# Interface mutations in an antibody Fv against an ArsR family transcriptional regulator

The antibody covered a surface of the ArsR family transcriptional regulator formed by a short helix, its flanking loops and an adjacent pair of strands. All structures and outcomes were computed rather than measured, with each mutation's effect inferred from the predicted interface.

Target sequence: MKQSHHLYKAALFRALGHPLRLAILDSLRDGEKTVTQLQDLTGGEQAGISQHLKVLRHQHLVTSRRQGTLTYYRTEDAAVYLFLDLGRQVYENQLQRQREQLDHLQSES

Starting Fv: VH: QVQLVQSGAEVKKPGASVKVSCKAFGYTFTSYNMHWVRQAPGQGLEWVGWIIPYMGKTRYAQKFQGRVTMTRDTSISTAYMELSRLRSDDTAVYYCARPAKGFVGEYTSWGQGTMVTVSS VL: DIQMTQSPSSVSASVGDRVTIACQASQYISDELNWYQQRPGKAPQLLIYKASNLKSGVPSRFSGSGSGTDFTLTINSLQPEDFATYYCQQGFESPLTFGGGTKLEIK

Backbone model:
Amino acid sequence: MKQSHHLYKAALFRALGHPLRLAILDSLRDGEKTVTQLQDLTGGEQAGISQHLKVLRHQHLVTSRRQGTLTYYRTEDAAVYLFLDLGRQVYENQLQRQREQLDHLQSES
Amino acid sequence: QVQLVQSGAEVKKPGASVKVSCKAFGYTFTSYNMHWVRQAPGQGLEWVGWIIPYMGKTRYAQKFQGRVTMTRDTSISTAYMELSRLRSDDTAVYYCARPAKGFVGEYTSWGQGTMVTVSS
Amino acid sequence: DIQMTQSPSSVSASVGDRVTIACQASQYISDELNWYQQRPGKAPQLLIYKASNLKSGVPSRFSGSGSGTDFTLTINSLQPEDFATYYCQQGFESPLTFGGGTKLEIK
């Protein structure tokens, strides 16, 4: 039981470990999108976005529906955004510490 | 608040180039896409293209492909649009416009516009 | 490319009148239709996004409706500051395209 939980978390973090996949997830925060809309939001190429959506779908992070000839993608569980938000907070904390260290060094001459 | 401030008016001769700047204030420049839209005198609005500032990726309307280059300098929160081989029908006000986050074209903020006049 | 057809191209109206402006997309765009107001010499300003949502600070006399390909902007009880040009714009996909505009003039 504990080992399967760690394997799942590892797979989840691997699925999140790509800048374009993170950008795709952020683009879906406010609602569902087509691949063409994701191109306009992220700058990714259509084939690359489609491949990354397959990775995200395999990990149950996104799902899709059809409307006529269009396919719309959405996040399957909005809890994923807690990871993205905490990741941003950790990054911001690192930048703050670096700024404080630089300011200290500059004031000691 | 959010503000987009553009460079001043330009007068150019046919065949020249122009580079318009758009400096962003009041938000994280790299978190939002930037679009350029132009308006010929007495005419409607025409989309020129977009740039994604954090990576520099661009997309241009087909009629401008090969003549327009969009760039940015993230250190000064500034986007640029350069249009080359100018002709008289490029005379227009050029706007930068920022879509809302997660939206393709909901322009919640616009620059004041830069008049580019192309005349012999 | 998605073409946006806006009608009428101009309208004369009096303060207090009700005005309706139509916008038609050449193909399905869901509710991804925005409306802008442009006063002479000024940049456009967003009024309505996603067909029917008023931007914060826009007076309630403005309303939008529609889905798919047919959209309308309605201005109830016109005020002097409403005499301007109005543009629809599809926000569905690049190249982003605008309607030809509707100039609203004082009668």
């Amino acid at each position: 039981m504990k080992q399967s939980h760690h394997l799942y978390k590892a797979a989840l973090f691997r699925a999140l470990g790509h800048p374009l996949r993170l950008a795709i997830l952020d683009s879906l925060r406010d609602g569902e999108k087509t691949v063409t809309q994701l191109q306009d939001l992220t700058g990714g190429e259509q084939a690359g976005i489609s491949q990354h959506l397959k990775v995200l779908r395999h990990q149950h992070l996104v799902t899709s529906r059809r409307q006529g000839t269009l396919t719309y993608y959405r996040t399957e569980d909005a809890a994923v955004y807690l990871f993205l938000d905490l990741g941003r907070q950790v990054y911001e904390n690192q930048l703050q510490r670096q700024r404080e260290q630089l300011d200290h060094l500059q004031s000691e001459s | 608040q959010v503000q987009l401030v553009q460079s001043g008016a330009e007068v150019k001769k046919p065949g020249a180039s122009v580079k318009v700047s758009c400096k962003a204030f009041g938000y994280t420049f790299t978190s939002y896409n930037m679009h350029w839209v132009r308006q010929a005198p007495g005419q409607g609005l025409e989309w020129v293209g977009w740039i994604i500032p954090y990576m520099g990726k661009t997309r241009y309307a087909q009629k401008f492909q090969g003549r327009v280059t969009m760039t940015r300098d993230t250190s000064i929160s500034t986007a640029y649009m350069e249009l080359s081989r100018l002709r008289s029908d490029d005379t227009a006000v050029y706007y930068c416009a920022r879509p809302a986050k997660g939206f393709v074209g909901e322009y919640t903020s616009w620059g004041q516009g830069t008049m580019v006049t192309v005349s012999s | 490319d998605i073409q946006m057809t806006q009608s009428p191209s101009s309208v004369s109206a009096s303060v207090g009148d009700r005005v309706t402006i139509a916008c038609q997309a050449s193909q399905y765009i869901s509710d991804e239709l925005n409306w802008y107001q442009q006063r002479p010499g000024k940049a456009p300003q967003l009024l309505i996004y996603k067909a029917s949502n008023l931007k914060s600070g826009v007076p309630s006399r403005f309303s939008g409706s529609g889905s798919g390909t047919d959209f309308t902007l309605t201005i109830n009880s016109l005020q002097p500051e409403d005499f301007a040009t109005y543009y629809c714009q599809q926000g569905f996909e690049s190249p982003l395209t605008f309607g030809g505009g509707t100039k609203l003039e004082i009668k």

Residues were numbered sequentially along each chain, not by an antibody scheme. In the starting model, heavy-chain Trp50 and Arg59 converged on target Asp40, heavy-chain Asn33 hydrogen-bonded to the backbone of target Asp40 and Leu41, and light-chain Tyr28 rested against target Leu70. Each mutant was made from and compared with the current lead, initially this design.

## Light-chain serine 94 to aspartate

Light-chain Ser94, which hydrogen-bonded to target Asp40 through both backbone and side chain, was changed to aspartate. The modelled interaction became much weaker. No reliable binding arrangement emerged, probably because a hydroxyl donor had given way to a negative charge facing another carboxylate.

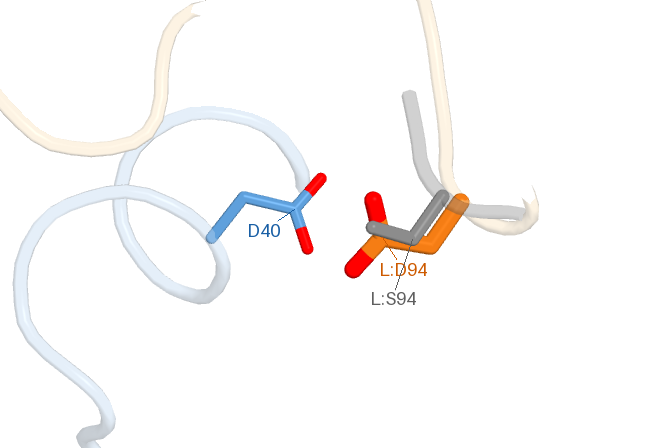
Light-chain serine 94 (gray) to aspartate (orange), overlaid on the earlier design's pose, with target Asp40 (blue). These views use one predicted model apiece and draw its polar contacts as dashes; only those that persist from model to model count as bonds in the text.

## Heavy-chain serine 31 to aspartate

Aspartate replaced heavy-chain Ser31, which had no persistent contact with the target. The mutation was predicted to stabilize the complex, and this mutant became the current lead. Asp31 formed a salt bridge with target Arg88, suggesting that the gain came from giving an idle position a complementary charge.

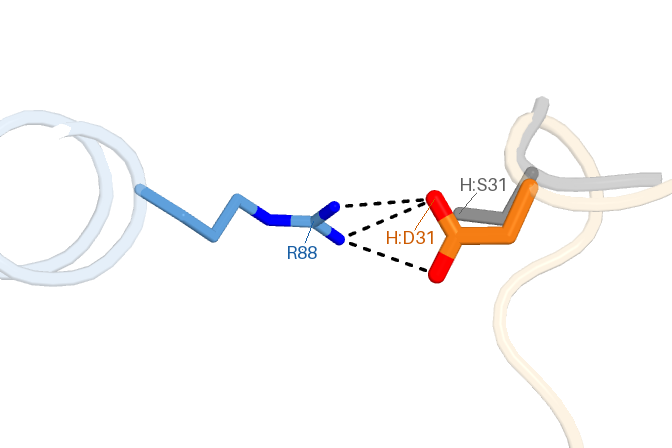
Heavy-chain serine 31 to aspartate, with target Arg88.

## Heavy-chain glycine 102 to aspartate

Heavy-chain Gly102, whose backbone hydrogen-bonded to target Lys33, was mutated to aspartate. Severe destabilization was predicted, and the antibody could not be placed with confidence. The added side chain may have crowded the interface or denied CDR-H3 a backbone shape accessible to glycine.

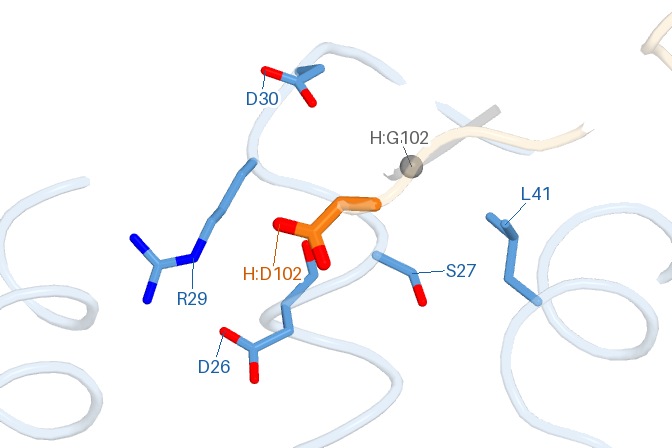
Heavy-chain glycine 102 to aspartate, with target Asp26, Ser27, Arg29, Asp30 and Leu41.

## Heavy-chain isoleucine 52 to phenylalanine

Heavy-chain Ile52 lay against target Thr42 and was exchanged for phenylalanine. This greatly weakened the modelled interaction. The binding geometry became uncertain, perhaps because a rigid ring could not fit the space occupied by a compact, branched side chain.

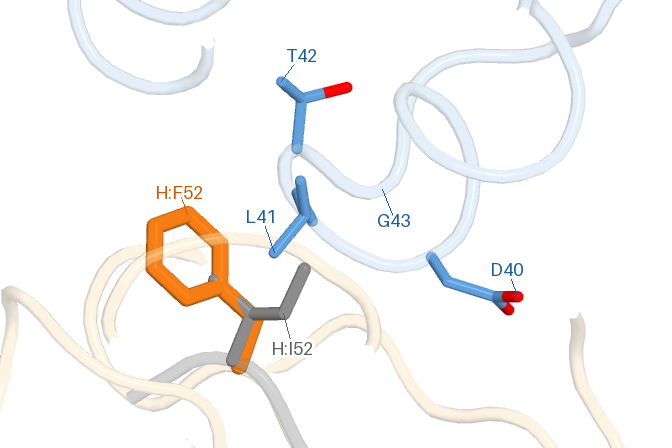
Heavy-chain isoleucine 52 to phenylalanine, overlaid on the earlier design's pose, with target Asp40 through Gly43.

## Heavy-chain isoleucine 52 to histidine

The same heavy-chain isoleucine beside target Thr42 was changed to histidine. The complex was predicted to be far less stable, and no dependable contacts could be assigned. Although smaller and more polar than phenylalanine, histidine also carries a flat ring, which may have been the obstacle.

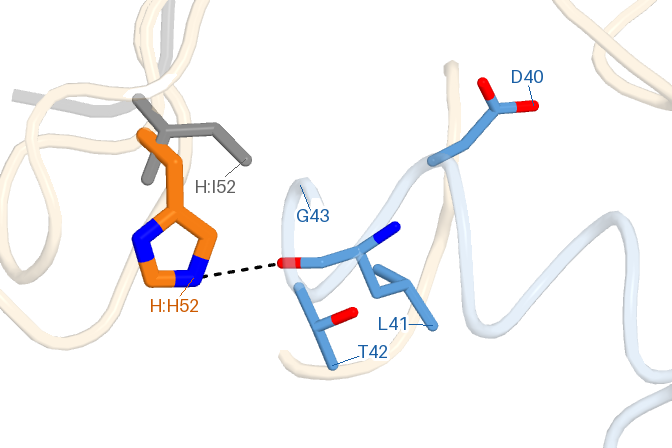
Heavy-chain isoleucine 52 to histidine, with target Asp40 through Gly43.

## Heavy-chain valine 104 to lysine

Lysine was substituted for heavy-chain Val104, which nestled against target Gln37, Asp40 and Leu41. The modelled interaction weakened sharply, leaving no well-defined complex. Any attraction to Asp40 was presumably outweighed by the cost of fitting a long, charged chain into a closely packed site.

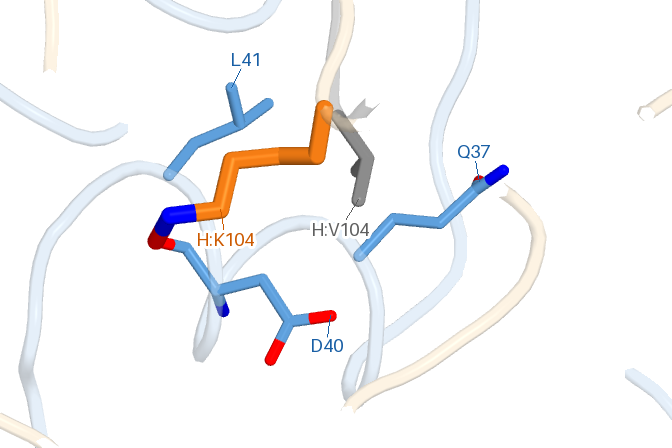
Heavy-chain valine 104 to lysine, with target Gln37, Asp40 and Leu41.

## Heavy-chain phenylalanine 103 to threonine

Heavy-chain Phe103, which leaned on target Asp30, was replaced by threonine. The modelled interaction became much stronger, making this mutant, which retained heavy-chain Asp31, the current lead.

Thr103 only grazed target Asp30 and Leu41. Elsewhere, light-chain Tyr28 and Phe92 gained packing against target Gln67 and Gln37, respectively, while light-chain Glu32 lost its hydrogen bond to Gln37. Removing a bulky hydrophobic ring from beside a carboxylate may have let the Fv settle more favorably.

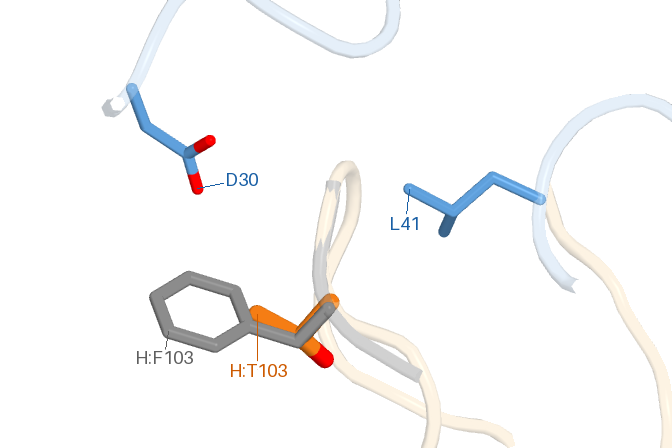
Heavy-chain phenylalanine 103 to threonine, with target Asp30 and Leu41.

## Heavy-chain valine 104 to arginine

Arginine took the place of heavy-chain Val104 against target Gln37, Asp40 and Leu41. This was predicted to destabilize the complex greatly. As with lysine, no convincing placement was found, consistent with a helix face that suited a short, nonpolar partner.

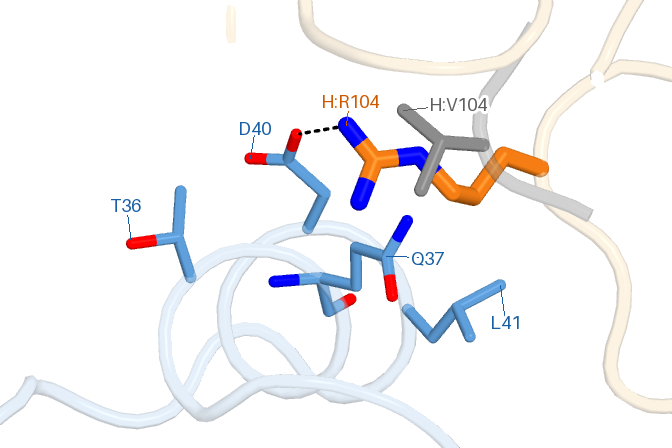
Heavy-chain valine 104 to arginine, with target Thr36, Gln37, Asp40 and Leu41.

## Heavy-chain threonine 103 to isoleucine

Heavy-chain Thr103, in marginal contact with target Asp30 and Leu41, was mutated to isoleucine. The modelled interaction weakened, so threonine was kept. Isoleucine brushed the same residues, and contacts alone did not explain the difference. Taken with phenylalanine, it suggested a preference for a small, polar group near Asp30.

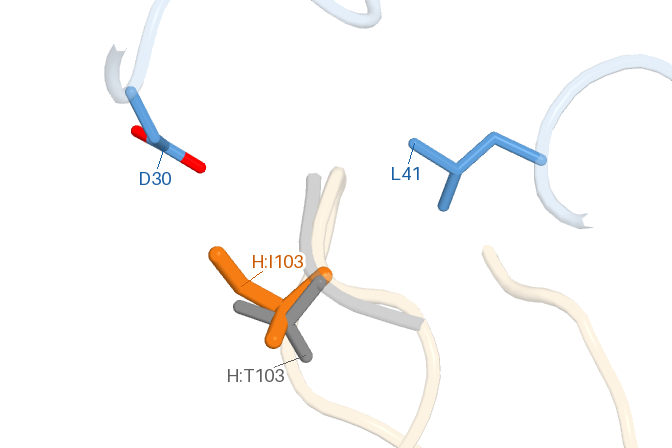
Heavy-chain threonine 103 to isoleucine, with target Asp30 and Leu41.

## Heavy-chain isoleucine 52 to tyrosine

Tyrosine replaced heavy-chain Ile52, the packing partner of target Thr42. Predicted stability fell steeply. The ring reached target Gly43 as well as Thr42, but heavy-chain Asn33 lost its hydrogen bond to the backbone of target Leu41. The extra bulk appeared to gain contact at the expense of the neighboring fit.

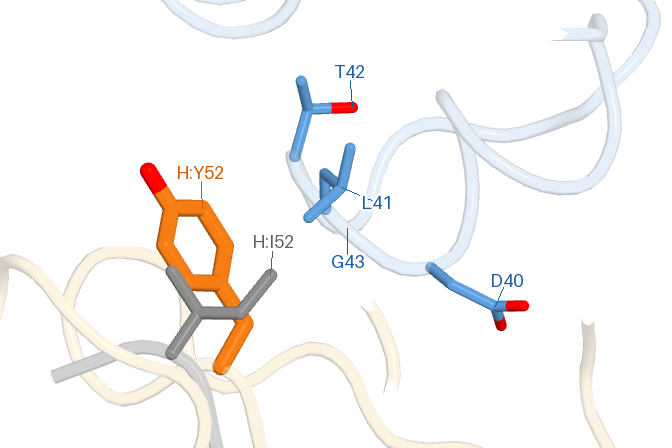
Heavy-chain isoleucine 52 to tyrosine, with target Asp40 through Gly43.

## Light-chain phenylalanine 92 to leucine

Light-chain Phe92 sat against target Gln37 and Leu70, with its backbone hydrogen-bonded to Gln37, and was changed to leucine. The modelled interaction grew stronger, and the mutation joined heavy-chain Asp31 and Thr103 in the current lead.

Leu92 kept that packing and added target Thr34, while its backbone bond shifted to target Thr36. Light-chain Ser30 gained a hydrogen bond to target Tyr72, as did heavy-chain Lys57 to the backbone of target Gly43. Light-chain Tyr28 met target Gly68 but lost a hydrogen bond to target Gln67. The smaller side chain probably allowed closer seating across the interface.

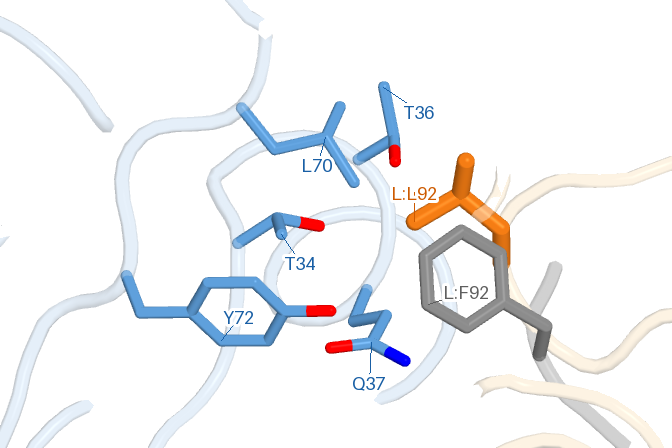
Light-chain phenylalanine 92 to leucine, with target Thr34, Thr36, Gln37, Leu70 and Tyr72.

## Heavy-chain isoleucine 52 to serine

Heavy-chain Ile52, still against target Thr42, was exchanged for serine. The mutation was predicted to destabilize the complex, though less severely than the rings had. Serine made no lasting target contact, and the bond from heavy-chain Asn33 to the target Leu41 backbone was again lost. Isoleucine thus seemed large enough to reach the target without crowding it.

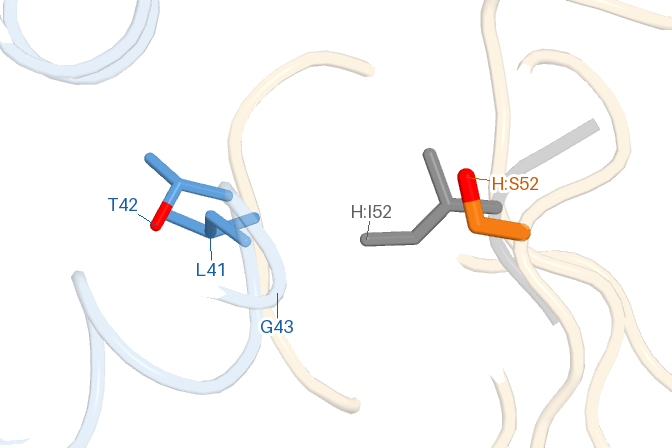
Heavy-chain isoleucine 52 to serine, with target Leu41, Thr42 and Gly43.

## Light-chain isoleucine 29 to tyrosine

Light-chain Ile29, which scarcely reached target Leu70, was mutated to tyrosine. A far weaker modelled interaction resulted. Tyr29 found no consistent partner, and light-chain Tyr28 lost its packing against target Gln67, Gly68 and Leu70. Isoleucine had probably supported the CDR-L1 shape that presented its neighbor to the target.

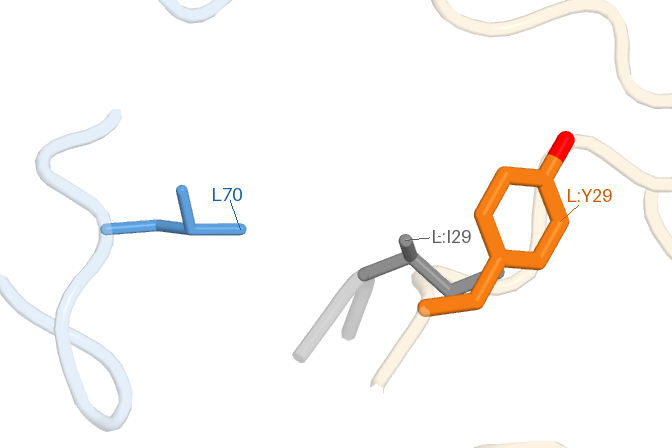
Light-chain isoleucine 29 to tyrosine, with target Leu70.

## Light-chain glutamate 93 to lysine

Lysine replaced light-chain Glu93, which lay alongside target Thr36. Predicted stability was essentially unchanged, and glutamate was retained. Lysine made the same contact, implying that this packing depended little on charge.

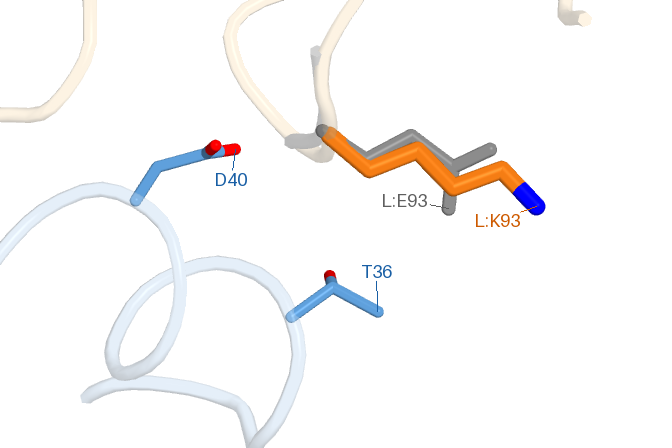
Light-chain glutamate 93 to lysine, with target Thr36 and Asp40.

## Heavy-chain tyrosine 54 to phenylalanine

Heavy-chain Tyr54, in glancing contact with target Ala23, was changed to phenylalanine. The modelled interaction stayed about as strong, and the current lead stood. Phe54 made no sustained target contact, suggesting that the hydroxyl had contributed little.

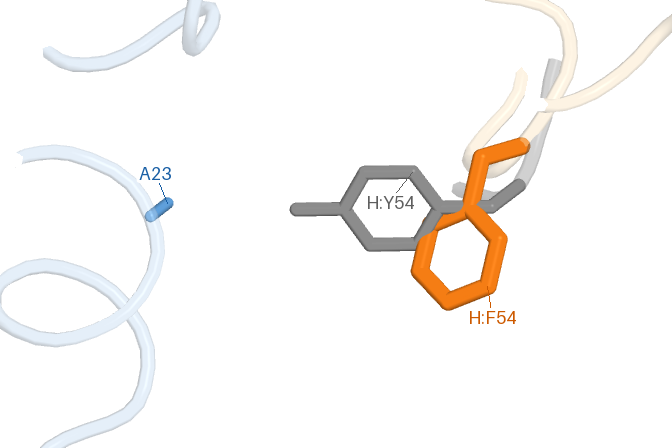
Heavy-chain tyrosine 54 to phenylalanine, with target Ala23.

## The final design and the target's preferences

The best design combined heavy-chain serine 31 to aspartate, heavy-chain phenylalanine 103 to threonine and light-chain phenylalanine 92 to leucine. Its interface was confidently predicted, and its modelled interaction was much stronger than that of the starting Fv.

Final Fv: VH: QVQLVQSGAEVKKPGASVKVSCKAFGYTFTDYNMHWVRQAPGQGLEWVGWIIPYMGKTRYAQKFQGRVTMTRDTSISTAYMELSRLRSDDTAVYYCARPAKGTVGEYTSWGQGTMVTVSS VL: DIQMTQSPSSVSASVGDRVTIACQASQYISDELNWYQQRPGKAPQLLIYKASNLKSGVPSRFSGSGSGTDFTLTINSLQPEDFATYYCQQGLESPLTFGGGTKLEIK

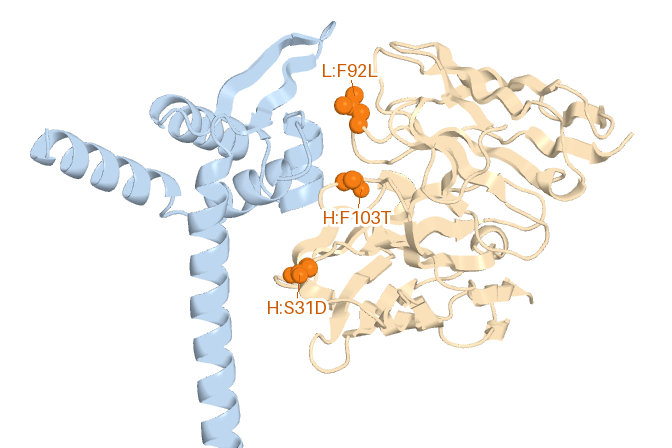
The final complex, with the target pale blue, the antibody pale orange and side chains differing from the start as orange spheres.

The predictions favored a binder that surrounded target Asp40 with hydrogen bonds and a complementary charge, supplied by heavy-chain Asn33, Trp50 and Arg59 and light-chain Ser94. Around this center they favored aliphatic packing: heavy-chain Ile52 on target Thr42, heavy-chain Val104 on the helix face, and light-chain Leu92 between that helix and target Leu70. Elsewhere in the heavy chain they preferred an acid at 31 facing target Arg88, glycine at 102 and a small, polar residue at 103. Light-chain Tyr28, Ser30 and Glu32 covered the target strands, apparently supported by light-chain Ile29, whereas light-chain 93 and heavy-chain 54 tolerated the substitutions tried.

The predictions disfavored rings or serine at heavy-chain 52, long basic residues at heavy-chain 104, larger hydrophobic residues at heavy-chain 103, tyrosine at light-chain 29, and aspartate at either heavy-chain 102 or light-chain 94.